The target is a DUF2190 domain-containing protein from Mycobacteriales. Its site combines strands with loops rich in proline and other nonpolar residues.

Target sequence: MAAVTQVTQGGPKSFIPAEVILGGQLVEARTGGRVGVATADSVKVLGVALTDGQSPETAQGGTTVDAIGRPIINAMPIPTVVSVAYAGTETKVTYSAAATFGDKLVSTGSGKVGPAPVDATAAEIVGICTQPQGVAANAVGLIRIA

Starting minibinder, 73 residues: MTPLERRGFDYLMRNFPEYREGFEKIARENGGEVSDEEIFELYLEWREARFGPDSMSFSHMAEMWLAEEENNQ

This is the structural model for those sequences.
């Protein structure tokens, strides 16, 4: 990895996960400059994780034992950093509820989005649905990250 | 693998070589041949087992990666 700082073009930025994060999940800011899977109605959303990642602590956890005492490997061979597609980018995310093209979106938990309720605050708006035909509940669709 | 999955797999293994190294070891311990198809299937199995059915499909992630790569070229 080159030691290139994030440029003004708005490309993705790398963060250390606070927990296991899957590619395609909406993520939020956490303590220590880390990121985690966005919780419902989060006001700290940064964008969508592009790749899978895990915390360094999970990666170092190594082997534990199962119910009969056999060793099991807790960590996947996945990185301890994630790249996040953030504000101004169009990417894909899972919708927990159906949305129409142009709907404002909020975090609904588990890294998913849904149409903003009428009483959503500006801080809760994470993006806009840019899928022209809309997105069905529990389907993947386009979002422009706010 | 579909053509899209192949491109995504190549992206993943090029940018994150620990995936290949880790899943090759698992494939060998299972007593099977080590191939890109086996590594890919193991990756998908481990991802699904660890994270469940709510995770985004590999094809959708591949689309994200290829679009991001084009924007950064």
């Amino acid at each position: 990895m080159a030691a290139v700082t994030q440029v003004t073009q708005g490309g993705p930025k790398s963060f250390i996960p606070a927990e296991v994060i899957l590619g395609g999940q909406l993520v939020e800011a956490r303590t220590g400059g880390r990121v985690g899977v966005a919780t419902a109605d989060s006001v700290k959303v940064l964008g969508v994780a592009l790749t899978d990642g895990q915390s360094p602590e999970t990666a170092q956890g190594g082997t534990t034992v199962d119910a009969i005492g056999r060793p099991i490997i807790n960590a996947m061979p996945i990185p301890t950093v994630v790249s996040v597609a953030y504000a101004g980018t169009e990417t894909k995310v899972t919708y927990s509820a159906a949305a129409t093209f142009g709907d404002k979106l909020v975090s609904t938990g588990s890294g998913k989005v849904g149409p903003a309720p009428v009483d959503a605050t500006a801080a809760e708006i994470v993006g806009i649905c840019t899928q022209p035909q809309g997105v069905a509940a529990n389907a993947v669709g386009l979002i422009r990250i706010a | 693998m579909t053509p899209l999955e192949r491109r995504g797999f190549d992206y993943l293994m090029r940018n994150f070589p620990e995936y290949r190294e880790g899943f090759e070891k698992i494939a060998r311990e299972n007593g099977g041949e080590v191939s890109d198809e086996e590594i890919f299937e193991l990756y998908l199995e481990w991802r699904e087992a660890r994270f469940g059915p709510d995770s985004m499909s590999f094809s959708h992630m591949a689309e994200m990666w290829l679009a991001e790569e084009e924007n950064n070229q």

Initially, binder helices 2 and 3 meet the target's Met76–Pro79 loop and Asp52, while helix 4 lies against target Leu50 and Lys92. All structures and binding changes come from a model's predictions, not from measurement. Each trial mutates the parent, the best design so far, and only improvements carry forward.

## Trial 1: E18A and E63L

With E18A and E63L, the design is predicted to bind more weakly. In the parent, Glu18 on helix 2 grazes target Pro77 and Pro79, and Glu63 on helix 4 forms a salt bridge with target Lys92. Losing that charge pair is a plausible cause, but the mutations come together and the variant cannot be placed reliably.

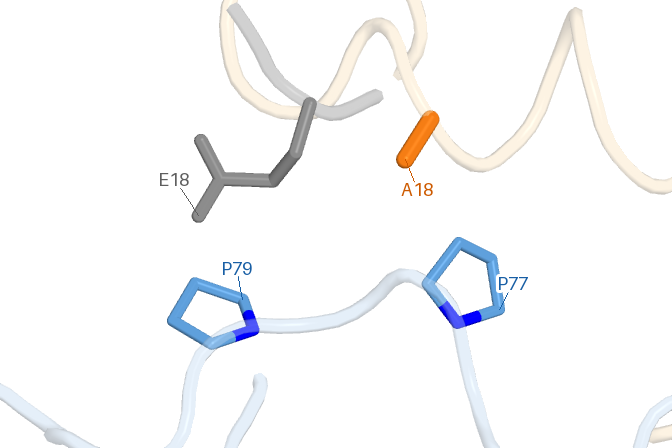
E18A near target Pro77 and Pro79, with the old side chain gray, the new one orange and target residues blue. The close-ups each come from a single predicted structure, whose polar contacts are dashed; the text counts only contacts that most of the models share.

## Trial 2: Y19K

Y19K weakens predicted binding. The binder's Tyr19, on helix 2, hydrogen-bonds to target Asp52 and rests against Ile78 and Pro79. Lysine could in principle pair with the aspartate, but no dependable binding pose emerges. A charged side chain probably suits this largely nonpolar loop poorly.

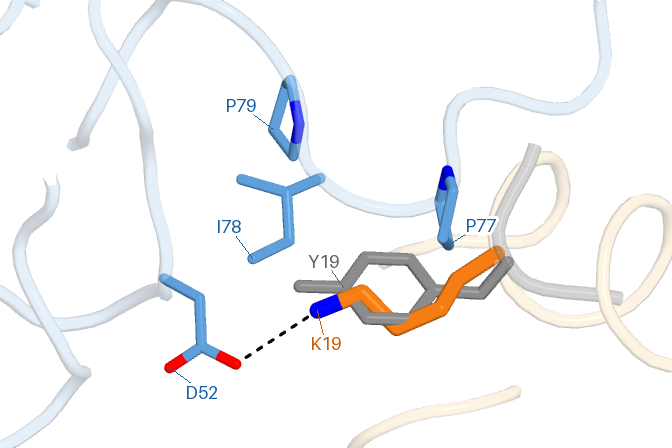
Y19K beside target Asp52, Pro77, Ile78 and Pro79.

## Trial 3: E48R, S55A and H60D

The combination of E48R, S55A and H60D is predicted to bind more tightly and becomes the parent. On helix 4, Asp60 keeps the histidine's contacts with target Lys92 and Val140 and adds a salt bridge to the lysine. Binder position 48 makes no lasting contact either way, position 55 still only brushes target Leu22, and binder Phe51 loses target Met76. The new charge pair is a likely contributor, though it is not tested alone.

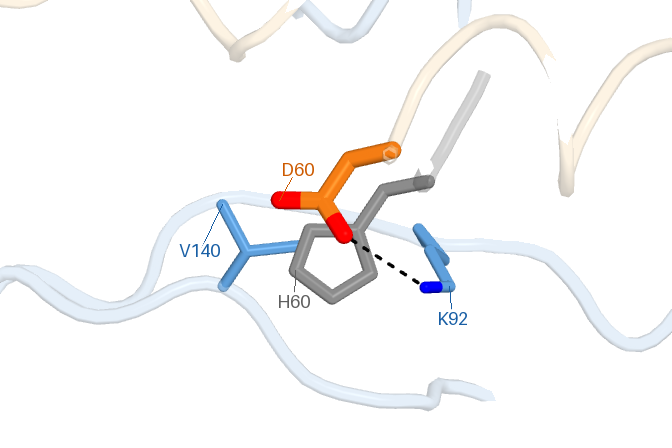
H60D with target Lys92 and Val140.

## Trial 4: M56P and D60H

M56P with D60H is predicted to bind far more weakly. The parent's Met56 reaches from a loop to target Gly24, Lys92, Val93 and Val140, while its Asp60 pairs with that lysine. Proline shortens this reach and constrains the backbone, and histidine removes the negative charge. Either could matter, and the variant's position on the target is uncertain.

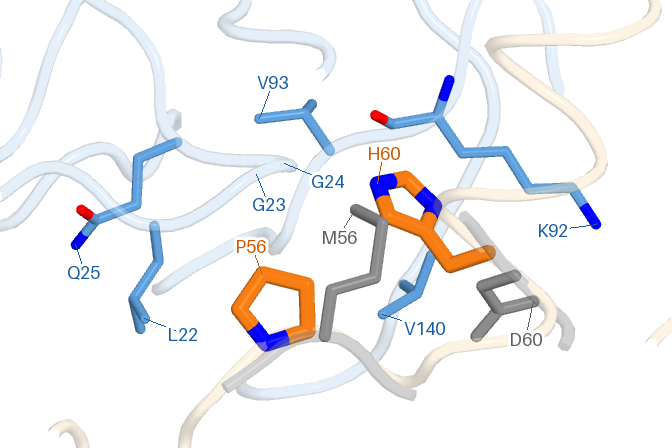
M56P and D60H near target Gly24, Lys92, Val93 and Val140.

## Trial 5: N15T and Y19L

N15T and Y19L leave predicted binding about the same, so the parent stays. On helix 1, Thr15 gives up a faint contact with target Gln9. Binder Leu19 keeps target Ile78 but loses Pro79 and the hydrogen bond to Asp52. This suggests that the bond is dispensable and that leucine supplies enough nonpolar surface here.

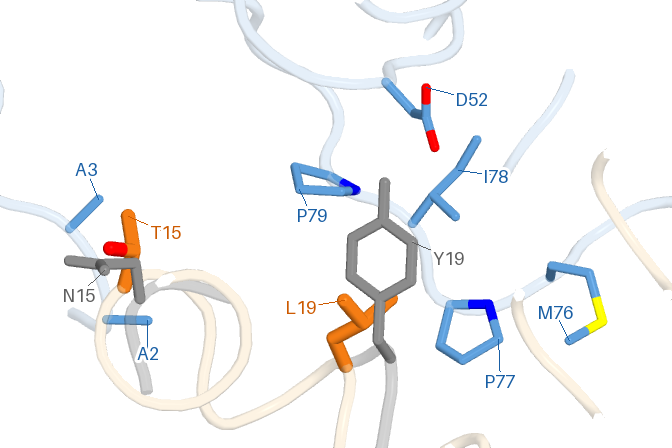
Y19L and N15T with target residues including Asp52, Ile78 and Pro79.

## Trial 6: E29D and R50K

After E29D and R50K, predicted binding is essentially unchanged, and neither is kept. The parent's Glu29 on helix 2 touches target Pro71, and its Arg50 on helix 3 skims Asn74. Both replacements preserve charge but lose steady contact, and binder Ile26 leaves target Ile73. These contacts appear to contribute little.

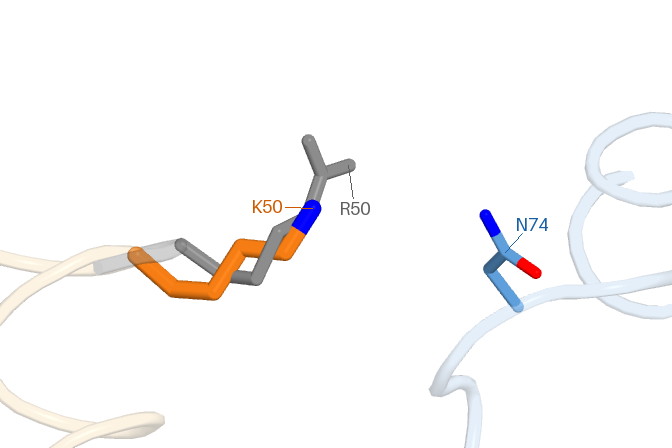
R50K next to target Asn74.

## Trial 7: E18V and D54E

E18V and D54E tighten predicted binding, and both carry forward. Binder Val18 lightly touches target Met76 as well as the prolines that glutamate grazed. In the binder's loop, Glu54 only brushes target Lys112, where aspartate made a salt bridge. Binder Phe51 gains target Ile78, but hydrogen bonds disappear from binder Tyr19 and Tyr43 to target Asp52, and from binder Arg47 to the target's Gly23 backbone. The contacts do not readily explain the gain.

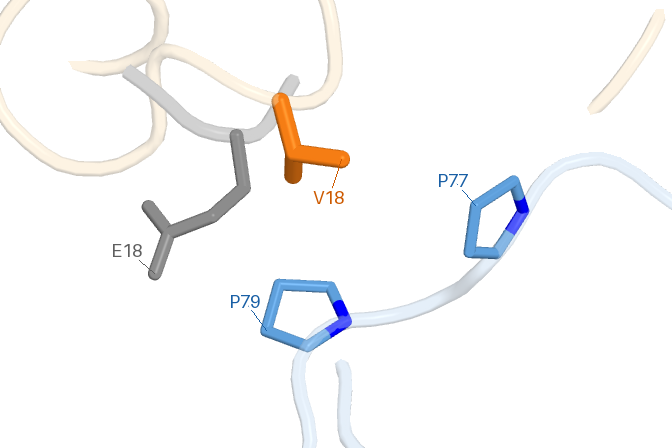
E18V beside target Pro77 and Pro79.

## Trial 8: Y19I and W46S

The variant carrying Y19I and W46S is predicted to bind more weakly. Its Ile19 keeps target Pro79 and adds Pro77. On helix 3, Trp46 spans target Met76 and Ile78, whereas serine reaches only Met76. Losing the large ring may outweigh new contacts from binder Phe23 and Tyr43, though isoleucine, less favorable in helices than leucine, may share the blame.

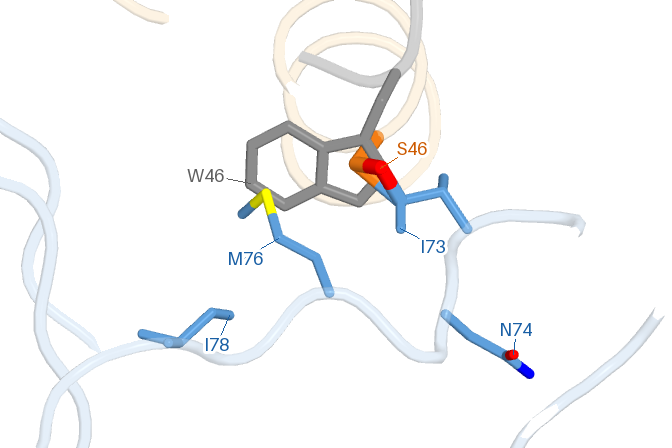
W46S among target Ile73, Asn74, Met76 and Ile78.

## Trial 9: G22F

G22F is predicted to bind more tightly, giving a new parent. Gly22 on helix 2 scarcely reaches target Met76, whereas phenylalanine lies against target Thr64, Pro71, Ala75 and Pro77. Along the same helix, Lys25 and Ile26 gain target Pro71, and Glu29 gains target Arg70. The ring probably covers nonpolar surface that glycine leaves open, and replacing glycine may also steady the helix.

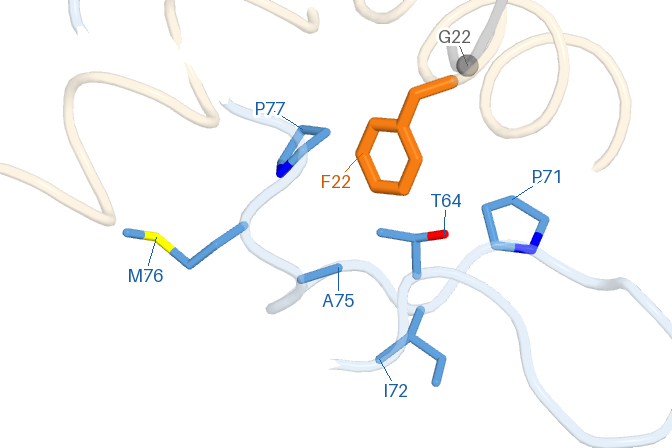
G22F with target Thr64, Pro71, Ala75 and Pro77.

## Trial 10: P3E

P3E makes no appreciable difference to predicted binding and is not kept. Neither proline nor glutamate holds a contact with the target from this position near the start of helix 1.

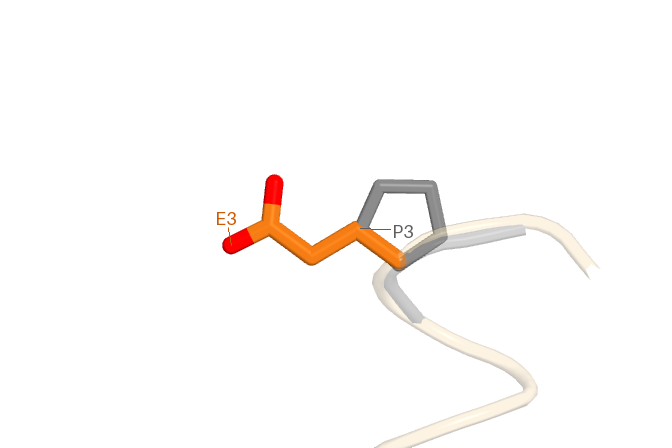
P3E, with no target residue close enough to draw.

## Trial 11: F22A, A55S and D60H

Together, F22A, A55S and D60H weaken predicted binding. Binder Ala22 retains only target Pro77, and binder Lys25 and Glu29 lose their contacts. Binder His60 keeps target Val140 but loses Lys92 and the salt bridge, while position 55 still grazes target Leu22. Both lost packing and lost charge pairing could contribute.

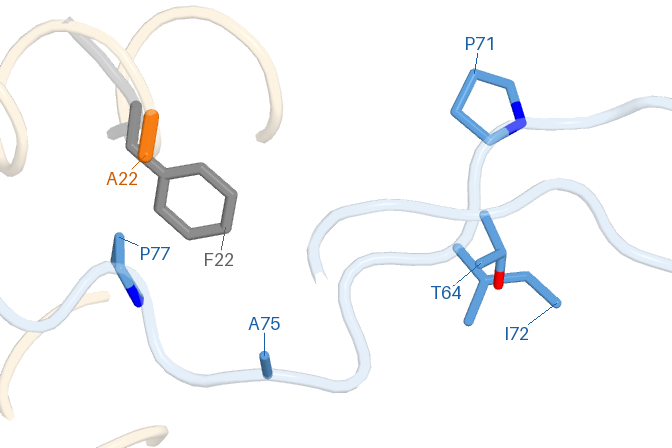
F22A near target Thr64, Pro71, Ala75 and Pro77.

## Trial 12: Y19S

With Y19S, the binder is predicted to bind more weakly. Its Tyr19 covers target Pro77, Ile78 and Pro79, while serine contacts only Pro77, adding a hydrogen bond to its backbone. Binder Phe22, Lys25 and Ile26 also shed contacts, although Phe23 and Phe51 gain some. A small polar group seems a poor substitute for broad nonpolar contact.

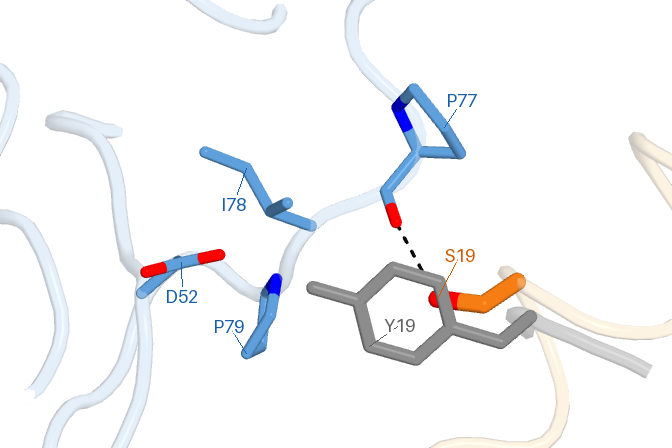
Y19S beside target Asp52, Pro77, Ile78 and Pro79.

## Trial 13: Y19M and E68Y

For Y19M with E68Y, the prediction is weaker binding. Binder Met19 keeps target Pro77 and Ile78 but loses Pro79. On helix 4, Tyr68 stays against target Leu50 and trades Pro12 for Ala85. Binder Phe22 also loses target Thr64 and Ala75, which may reflect a shifted fit, but neither mutation can be singled out.

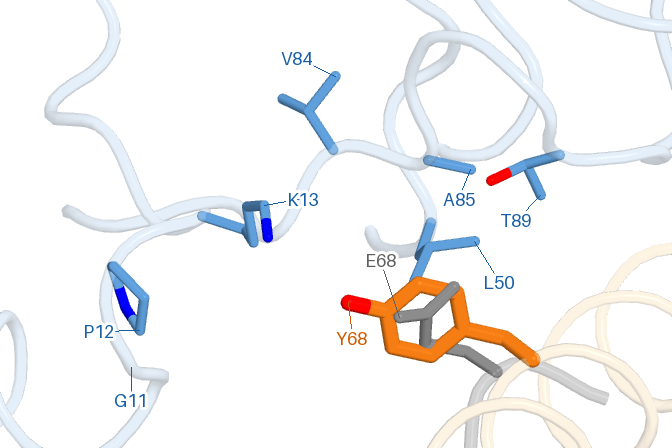
E68Y with target residues including Pro12, Leu50 and Ala85.

## Trial 14: V18E and A67E

V18E and A67E yield a design predicted to bind more tightly, which becomes the parent. Its restored Glu18 sits against target Pro77, which valine only skims. On helix 4, Glu67 just reaches target Glu90, where alanine has no steady contact. Those like charges offer no obvious benefit. Binder Tyr19, Phe22 and Phe23 all gain target Met76 as contacts with target Thr64 and Pro71 are lost, so the gain may come from helix 2 settling differently.

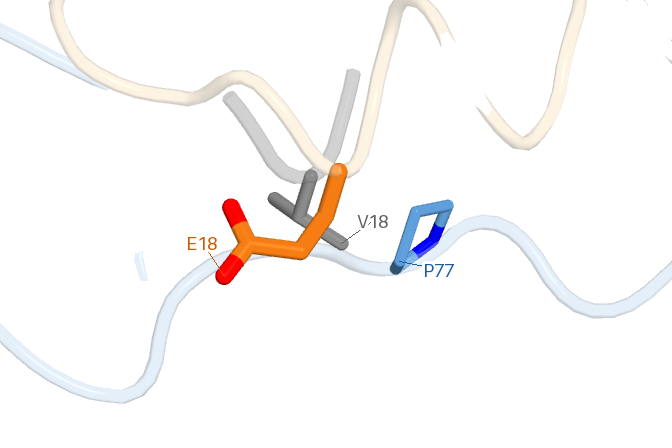
V18E next to target Pro77.

## Trial 15: E18Y

E18Y is predicted to bind far more weakly. The tyrosine keeps target Pro77, hydrogen-bonds to its backbone and adds Pro79, and binder Trp46 also gains contacts. However, binder Tyr19 loses target Pro77 and Ile78, and binder Phe22 loses target Ala75. The new ring may compete with its neighbors for the same loop, though the contacts hardly explain so large a drop.

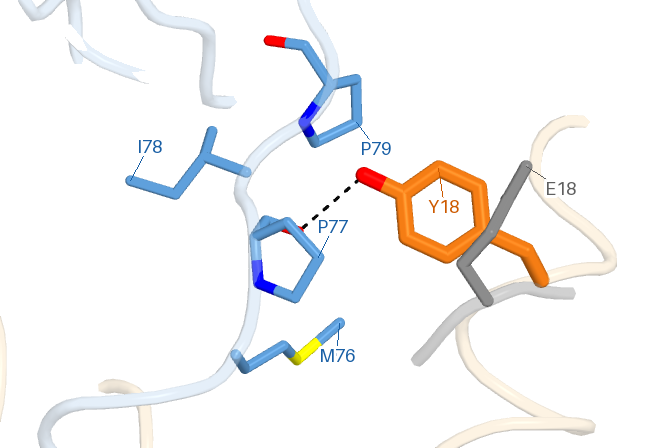
E18Y beside target Met76, Pro77, Ile78 and Pro79.

## Trial 16: F16L

Predicted binding weakens with F16L. From the loop before helix 2, Phe16 touches both target Thr51 and Pro79, but leucine reaches only Pro79. Binder Met64 also loses target Lys92. The larger, flat ring seems better able to bridge these two target segments.

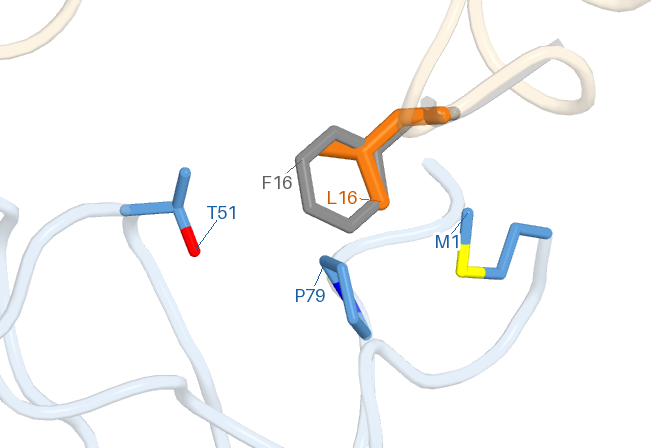
F16L with target Met1, Thr51 and Pro79.

## The resulting design

The best design comes from trial 14 and is predicted to bind far more tightly than the start, with a confidently modelled interface. It carries G22F, E48R, D54E, S55A, H60D and A67E.

Final sequence: MTPLERRGFDYLMRNFPEYREFFEKIARENGGEVSDEEIFELYLEWRRARFGPEAMSFSDMAEMWLEEEENNQ

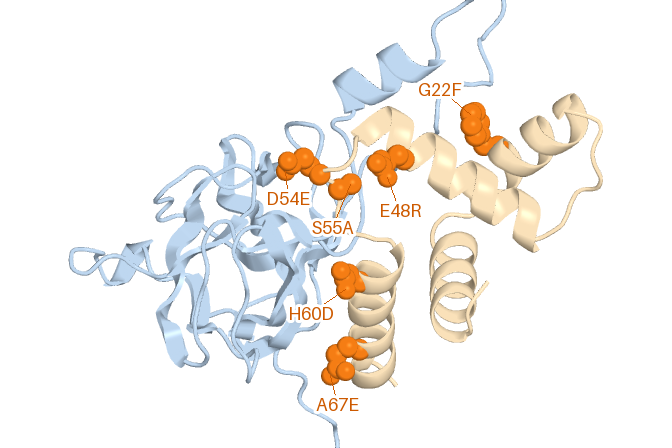
The final complex, with the target pale blue, the binder pale orange and side chains that differ from the start as orange spheres.

## What this target wants

The predictions favor broad nonpolar contact with the target's Ala75–Pro79 loop, supplied by binder Phe16, Tyr19 and Phe22, probably helped by Trp46. Leucine appears tolerable at position 19 in an earlier parent, but lysine and serine are disfavored there.

Around target Lys92, they favor acidic side chains at binder positions 60 and 63, with a long nonpolar one at 56, although this evidence comes from combined mutations. Binder Phe51, Met64 and Trp65 also line the interface but are untested.

The predictions argue against shrinking the rings at binder positions 16 and 22, placing tyrosine at 18 and, less certainly, placing proline at 56. At positions 18 and 19, an added hydrogen bond to the target's backbone does not appear to repay lost packing.